Engineer: The target is a bacterial quercetin dioxygenase-like cupin family protein, and the starting design is a nanobody.

Target: MTQPTIIRKHLLTATLGARQVTSVEIKEITFDSGQKAGLHLHPCPVTGYIVAGTAIMQIAGQEPLILKTGDAFYEPADTHIIEFSNYSAAEPMTFIAFYLLNGDQELIKML

Starting design: EVQLVESGGGLVQAGGSLRLSCVASGIIVSTAVLAWYRQPPGNERDWVATIVEDKTNEADSVKGRFTVSRDNAKNTLYLQMNSLEPEDTATYYCWDVMRAIWGQGTLVTVSS

A model of the two together, with the target as the first chain:
Amino acid sequence: MTQPTIIRKHLLTATLGARQVTSVEIKEITFDSGQKAGLHLHPCPVTGYIVAGTAIMQIAGQEPLILKTGDAFYEPADTHIIEFSNYSAAEPMTFIAFYLLNGDQELIKML
Amino acid sequence: EVQLVESGGGLVQAGGSLRLSCVASGIIVSTAVLAWYRQPPGNERDWVATIVEDKTNEADSVKGRFTVSRDNAKNTLYLQMNSLEPEDTATYYCWDVMRAIWGQGTLVTVSS
């Protein structure tokens, strides 16, 4: 009988250029209904994945994105993020963030 | 309509100082989220500094040398640049983060 085929679904490619990455820090973050990150900027590139719920993200100068469970996202280094919040008024939202660090960079600057 | 106009750029010797100005119209500088960016010749724009209310943040490459401030009475954002180095040569832009509006830029050339 046949074995199940391994499925490799592409979610995201984050192009970092010639950037040096010396470590990756991973955080699981949960926003209760109505919670928001606020205006911020990451000195390092950040990639992530929505584990549960729905988020809304807006990079300054771009249109808002609705991020559903199973979506990946990318916040480039030194880029103003004007919105990252739980889109639902009723349910929590959980995501995994991967911080791609060079040396002892801060993870986030709250503005 | 919102307009941002930069001035104060020019030629300066390494080790010198300049103060850039960004005069705003159509917005109130004291409540806006404003940033300075710079574009070195042949390169992309790099973030320099941001001011939100009373809080400022600077890129690591300029921290301790550059200071962002504002004069609310003149509706003007400033960038004080000290200890200038040739790698600071760039066109400097003022940017309203929330409205995504750029000024036209002012050129700073730092000679060795």

How does the binder sit?

Analyst: Mostly against target loops. With each chain numbered sequentially, the binder's framework Tyr37 and CDR2 Thr50 hydrogen-bond to the target's His80, while Trp47, Trp95 and Val97 pack around it. Binder Val33 meets target Leu39, Met98 meets Ile82 on a strand, and Val52 and Asn57 rest on Leu111. Every structure and outcome here is computed, with nothing measured.

Engineer: What happens with T50D, N57D and E58N in CDR2?

Analyst: This mutant is predicted to diminish binding sharply, and it has no reliable pose. The replacements put negative charges where Thr50 bonds to target His80 and Asn57 touches Leu111, while Glu58 only grazes Lys109. Burying carboxylates is costly, which may explain the loss.

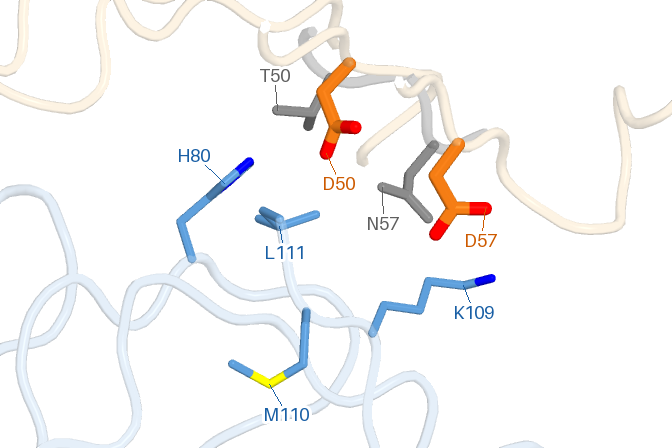
T50D and N57D overlaid on the earlier pose near target His80 and Leu111, with old side chains gray, new ones orange and target residues blue. In every panel, a dashed line is a polar contact in that particular model; only those that persist from model to model count as bonds in the text.

Engineer: And V52I in CDR2 with M98Y in CDR3?

Analyst: Predicted binding falls steeply, with no dependable placement. In the incumbent, still the starting design, Val52 packs against target Leu111 and Met98 against Ile82. A rigid ring may fit less easily than flexible methionine, but either replacement could be responsible.

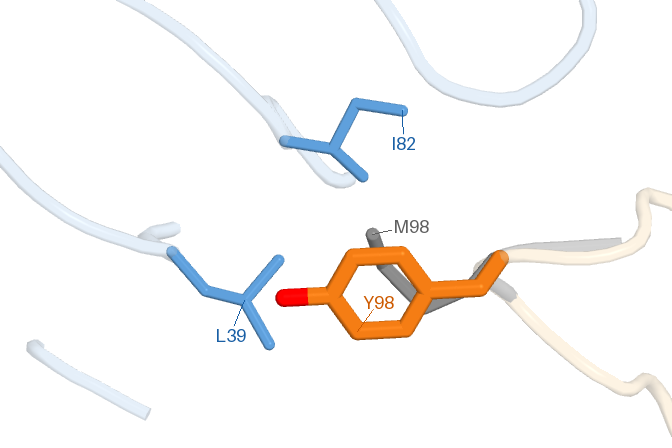
M98Y overlaid on the earlier pose beside target Leu39 and Ile82.

Engineer: What about V33N in CDR1, with W95T and V97Q in CDR3?

Analyst: They are predicted to diminish binding greatly. The original side chains cover target Leu39, Ala60 and His80. Making all three polar probably strips away nonpolar packing, though the mutant's position is too uncertain to tell.

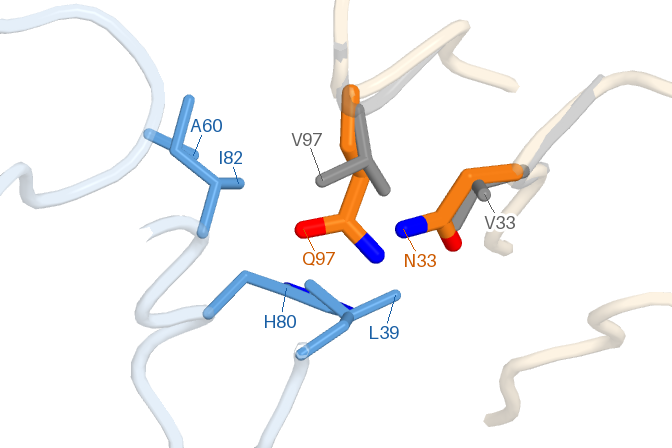
V97Q and V33N overlaid on the earlier pose near target Leu39, His80 and Ile82.

Engineer: How do V52K, K55L and V97L fare?

Analyst: The prediction is much diminished binding, with a shifted pose. Lys52 trades target Leu111 for a salt bridge to Glu83 and a bond to Ile82's backbone. Leu97 keeps His80, adds Leu39 and Ile82, and bonds backbone to backbone with Gly61. However, Leu55 loses lysine's bond to the target's Met110 backbone, binder Val33 leaves Leu39, and Trp47 leaves Leu41 and Asp78. The new contacts apparently fail to repay the old.

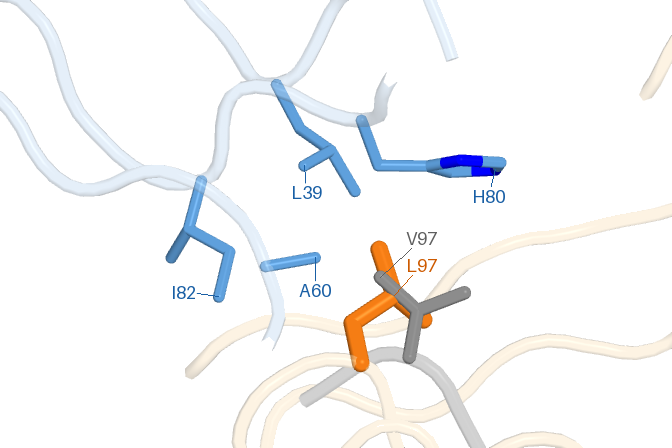
V97L among target Leu39, Ala60, His80 and Ile82.

Engineer: Suppose we combine V29I in CDR1 with N57V.

Analyst: Predicted binding is essentially unchanged, so the incumbent stays. Binder position 29 makes no lasting contact either way, and Val57 rests on target Leu111 as asparagine does. Binder Thr50 and Lys55 also reach Leu111, and Glu58 gains a backbone hydrogen bond with target Lys109, without a net benefit.

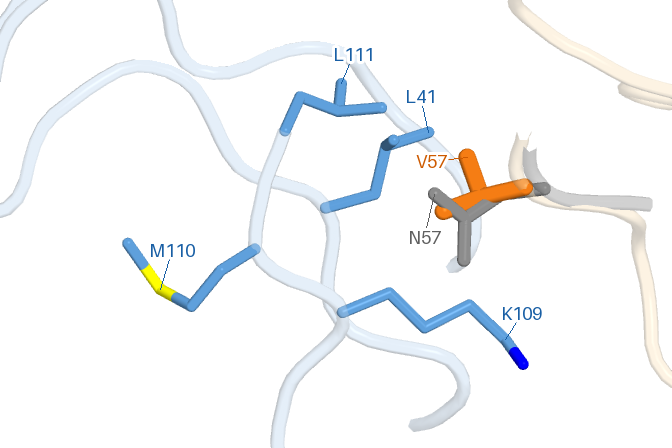
N57V beside target Lys109 and Leu111.

Engineer: What do T50N, V52M and N57W do?

Analyst: Together they are predicted to diminish binding severely, leaving no credible pose. Thr50's hydrogen bond to target His80 may depend on its exact reach, and two larger side chains could crowd Leu111.

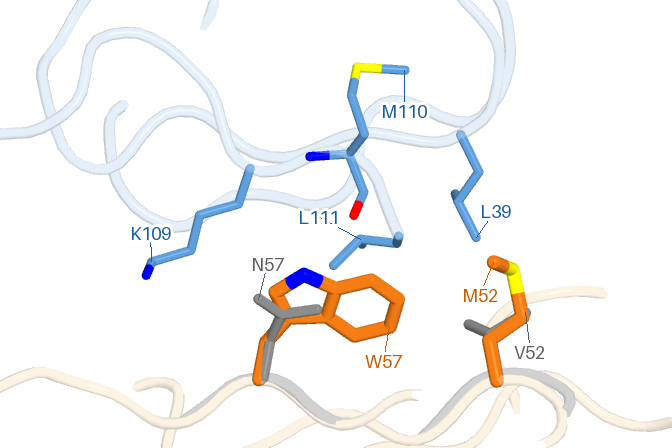
V52M and N57W overlaid on the earlier pose near target Leu39 and Leu111.

Engineer: And N57V paired with A100V in CDR3?

Analyst: This pair is predicted to boost binding and becomes the incumbent. Val57 packs against target Lys109 as well as Leu111, and Val100 leans on Gly61, which alanine only brushes. The extra contacts from Thr50, Lys55 and Glu58 return, although Lys55 loses target Met110 and Trp95 loses Ala60. Valine plausibly suits leucine and lysine's hydrocarbon stem, but N57V also appears in the neutral mutant, so it cannot take sole credit.

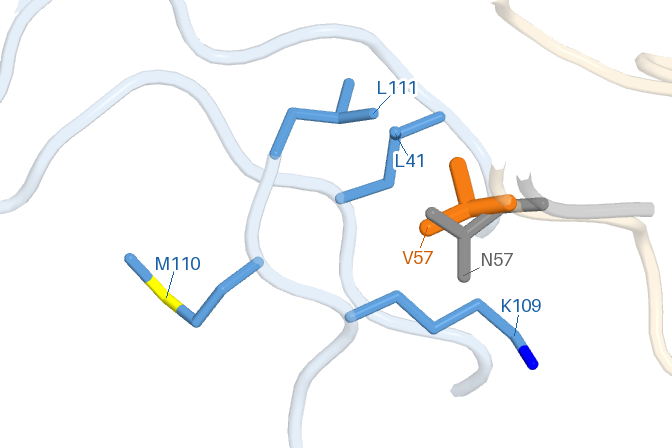
N57V with target Leu41, Lys109, Met110 and Leu111.

Engineer: From that incumbent, what about V52M and V97D?

Analyst: Expect heavily diminished binding, with no settled pose. Val52 now only skims target Leu39, but Val97 lies against His80. A charge in that packed spot is a plausible cause, though methionine's share is unknown.

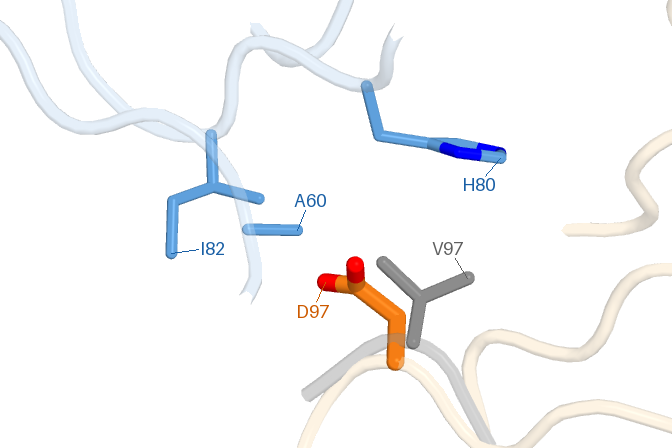
V97D overlaid on the earlier pose near target Ala60, His80 and Ile82.

Engineer: How about T50S, V52I and K55L?

Analyst: They are predicted to diminish binding markedly, and the placement is unreliable. Serine keeps a hydroxyl for target His80 but lacks the methyl that may help Thr50 pack on Leu111. Lys55 also lies against Leu111, and Val52 hardly meets Leu39. The contacts don't establish why such modest changes cost so much.

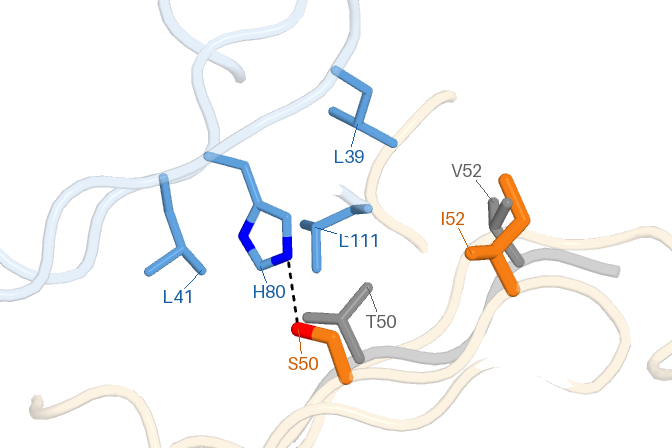
T50S and V52I near target Leu39, His80 and Leu111.

Engineer: What comes of K55Y, T56S and M98F?

Analyst: A large drop in predicted binding, without a trustworthy pose. Thr56 scarcely touches target Leu111, so suspicion falls on the rings replacing flexible Lys55 at Leu111 and Met98 at Ile82. Both aromatic replacements at 98 accompany losses, though neither comes alone.

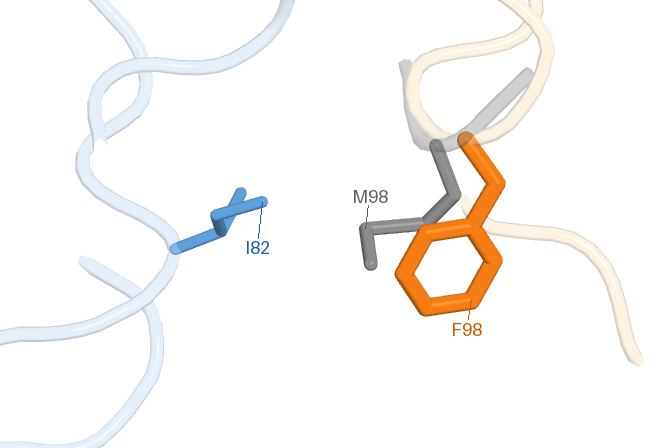
M98F overlaid on the earlier pose beside target Ile82.

Engineer: What about S30E in CDR1, with V52Y and E53K?

Analyst: The mutant is predicted to boost binding, and all three replacements carry forward. Tyr52 packs against target Leu111, where valine only grazes Leu39, and binder Trp95 regains Ala60. The ring's broad face may help cover the leucine. Binder positions 30 and 53 make no steady contact before or after, but their charge changes could also contribute.

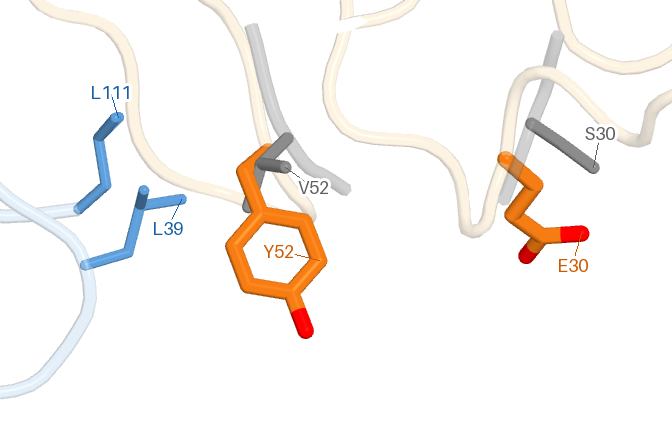
V52Y and S30E shown with target Leu39 and Leu111.

Engineer: And Y52I, K55F and V57S on that background?

Analyst: These are predicted to diminish binding drastically, with no clear pose. All three original side chains touch target Leu111, and Val57 also meets Lys109. Shrinking two and adding a ring to the third probably disrupts that shared packing.

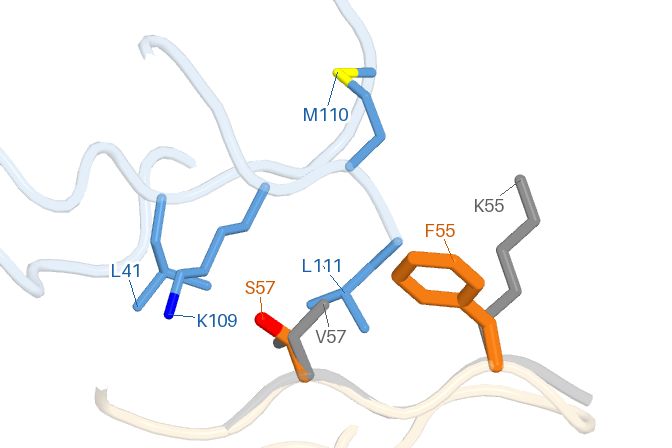
K55F and V57S overlaid on the earlier pose near target Lys109 and Leu111.

Engineer: How does A35M in CDR1 do with T50K and Y52W?

Analyst: Modelled binding is far weaker, and the pose is unresolved. Ala35 just reaches target His80, Thr50 bonds to it, and Tyr52 covers Leu111. Every replacement is larger, so crowding seems likely, and lysine also brings a charge into the packed area.

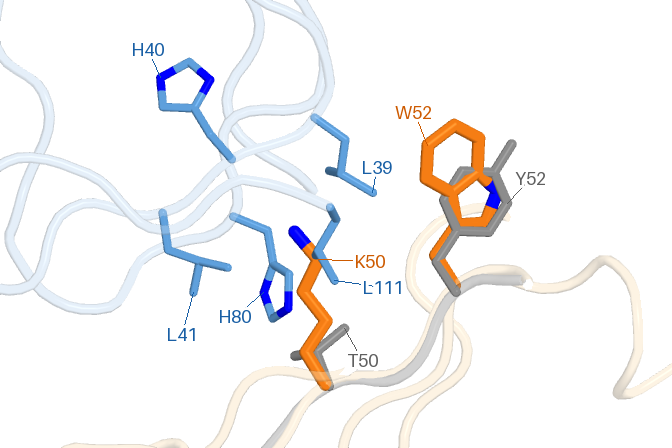
Y52W and T50K overlaid on the earlier pose near target Leu39, His80 and Leu111.

Engineer: What of V33I, Y52L and V100I?

Analyst: That combination is predicted to diminish binding substantially. Ile33 keeps target Leu39 and Ile100 adds Ala60 to Gly61, but Leu52 gives up Leu111 and only brushes Leu39. Binder Trp95 loses Ala60 and His80. Although binder Tyr37 gains a bond to target Asp78's backbone, binder Asp46 and Asp60 approach target Asp78 and Glu106, respectively. Lost aromatic packing and like-charge repulsion could both matter.

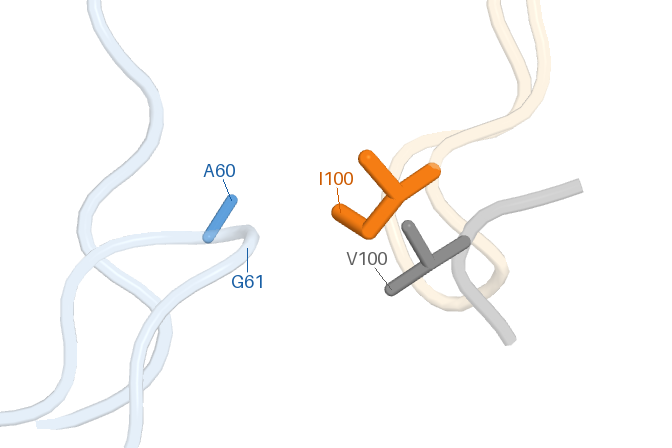
V100I beside target Ala60 and Gly61.

Engineer: And A35E with V57L?

Analyst: Predicted binding is greatly diminished, with no firm placement. Glutamate puts bulk and charge where alanine just meets target His80, and leucine may fit less neatly than valine against Lys109 and Leu111.

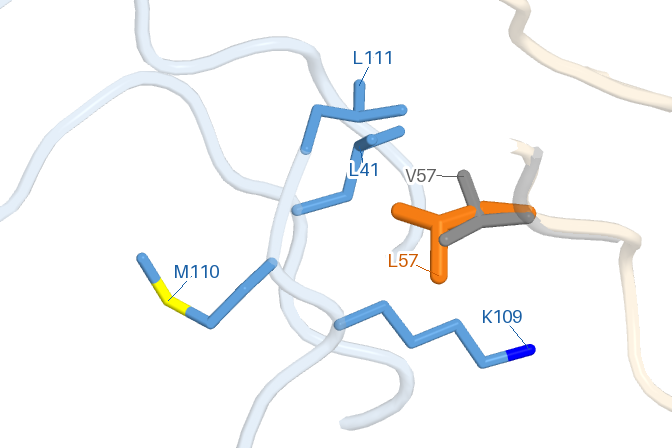
V57L overlaid on the earlier pose near target Lys109 and Leu111.

Engineer: What happens with V57W and A59W in CDR2?

Analyst: The two are predicted to diminish binding strongly, and no convincing pose emerges. Val57 already packs against target Lys109 and Leu111, and Ala59 grazes Lys109, so there may be no room for two tryptophans.

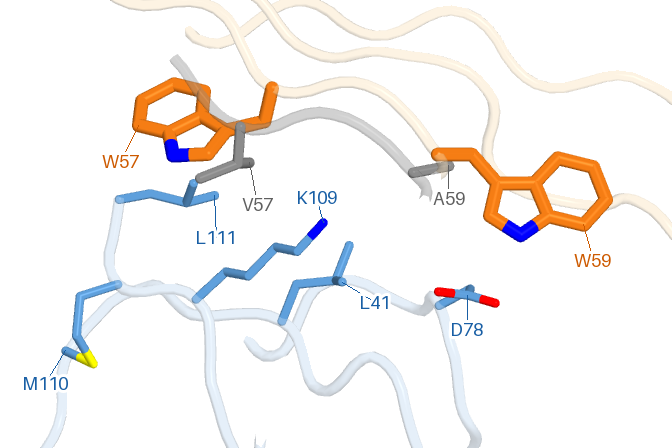
V57W and A59W near target Asp78, Lys109 and Leu111.

Engineer: How about I28T and V29I in CDR1, with V100S?

Analyst: They are predicted to boost binding, making this mutant the incumbent. Binder positions 28 and 29 have no lasting target contact in either design, and Ser100 touches target Gly61 more lightly than valine. The contacts don't explain the gain, but close packing at 100 appears dispensable.

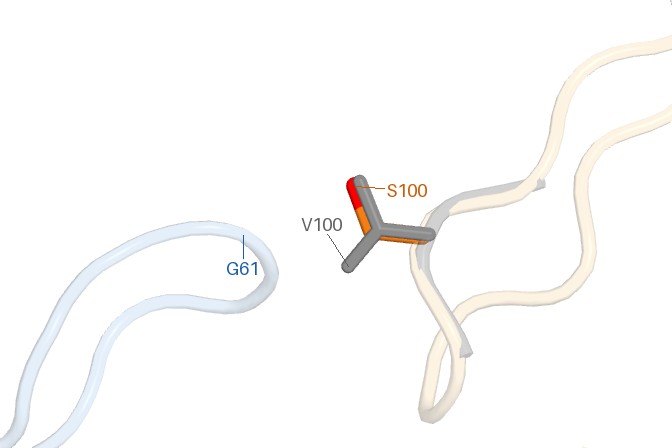
V100S beside target Gly61.

Engineer: And A35D with Y52S?

Analyst: Binding is predicted to diminish sharply, with no stable placement. Tyr52 now spans target Leu39 and Leu111, which serine is probably too small to do, while aspartate puts a charge beside His80.

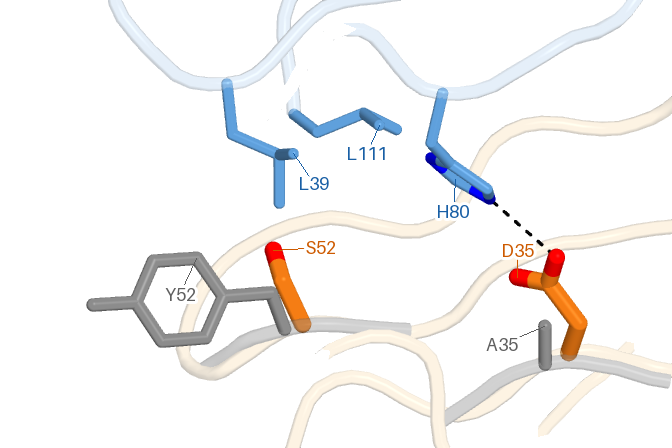
Y52S and A35D near target Leu39, His80 and Leu111.

Engineer: Which design comes out best overall?

Analyst: The one carrying I28T, V29I, S30E, V52Y, E53K, N57V and A100S relative to the start. It is predicted to bind far better, with a confidently modelled interface.

Final design: EVQLVESGGGLVQAGGSLRLSCVASGITIETAVLAWYRQPPGNERDWVATIYKDKTVEADSVKGRFTVSRDNAKNTLYLQMNSLEPEDTATYYCWDVMRSIWGQGTLVTVSS

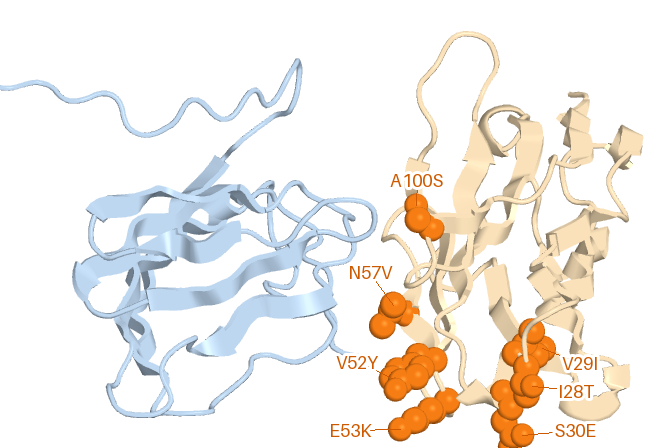
The final complex, with the target pale blue, the binder pale orange and side chains that differ from the start as orange spheres.

Engineer: So what does this target want from a binder?

Analyst: The predictions favor enclosing target His80 with hydrogen bonds from binder Tyr37 and Thr50 and packing from Trp47 and Val97. They favor covering target Leu39 and Leu111 with compact Val33 and Val57, aromatic Tyr52, Thr50 and the long side chain of Lys55. Binder Trp95 rests on target Ala60, and flexible Met98 on Ile82. Binder Asp60 and Lys63 add salt bridges to target Lys109 and Glu106, respectively.

The predictions disfavor charge or extra bulk at binder position 35, polar replacements at 33, 95 and 97, large side chains at 57, rings at 55 and 98, and departures from Thr50 or Tyr52. Since replacements always come in groups, these preferences remain inferences.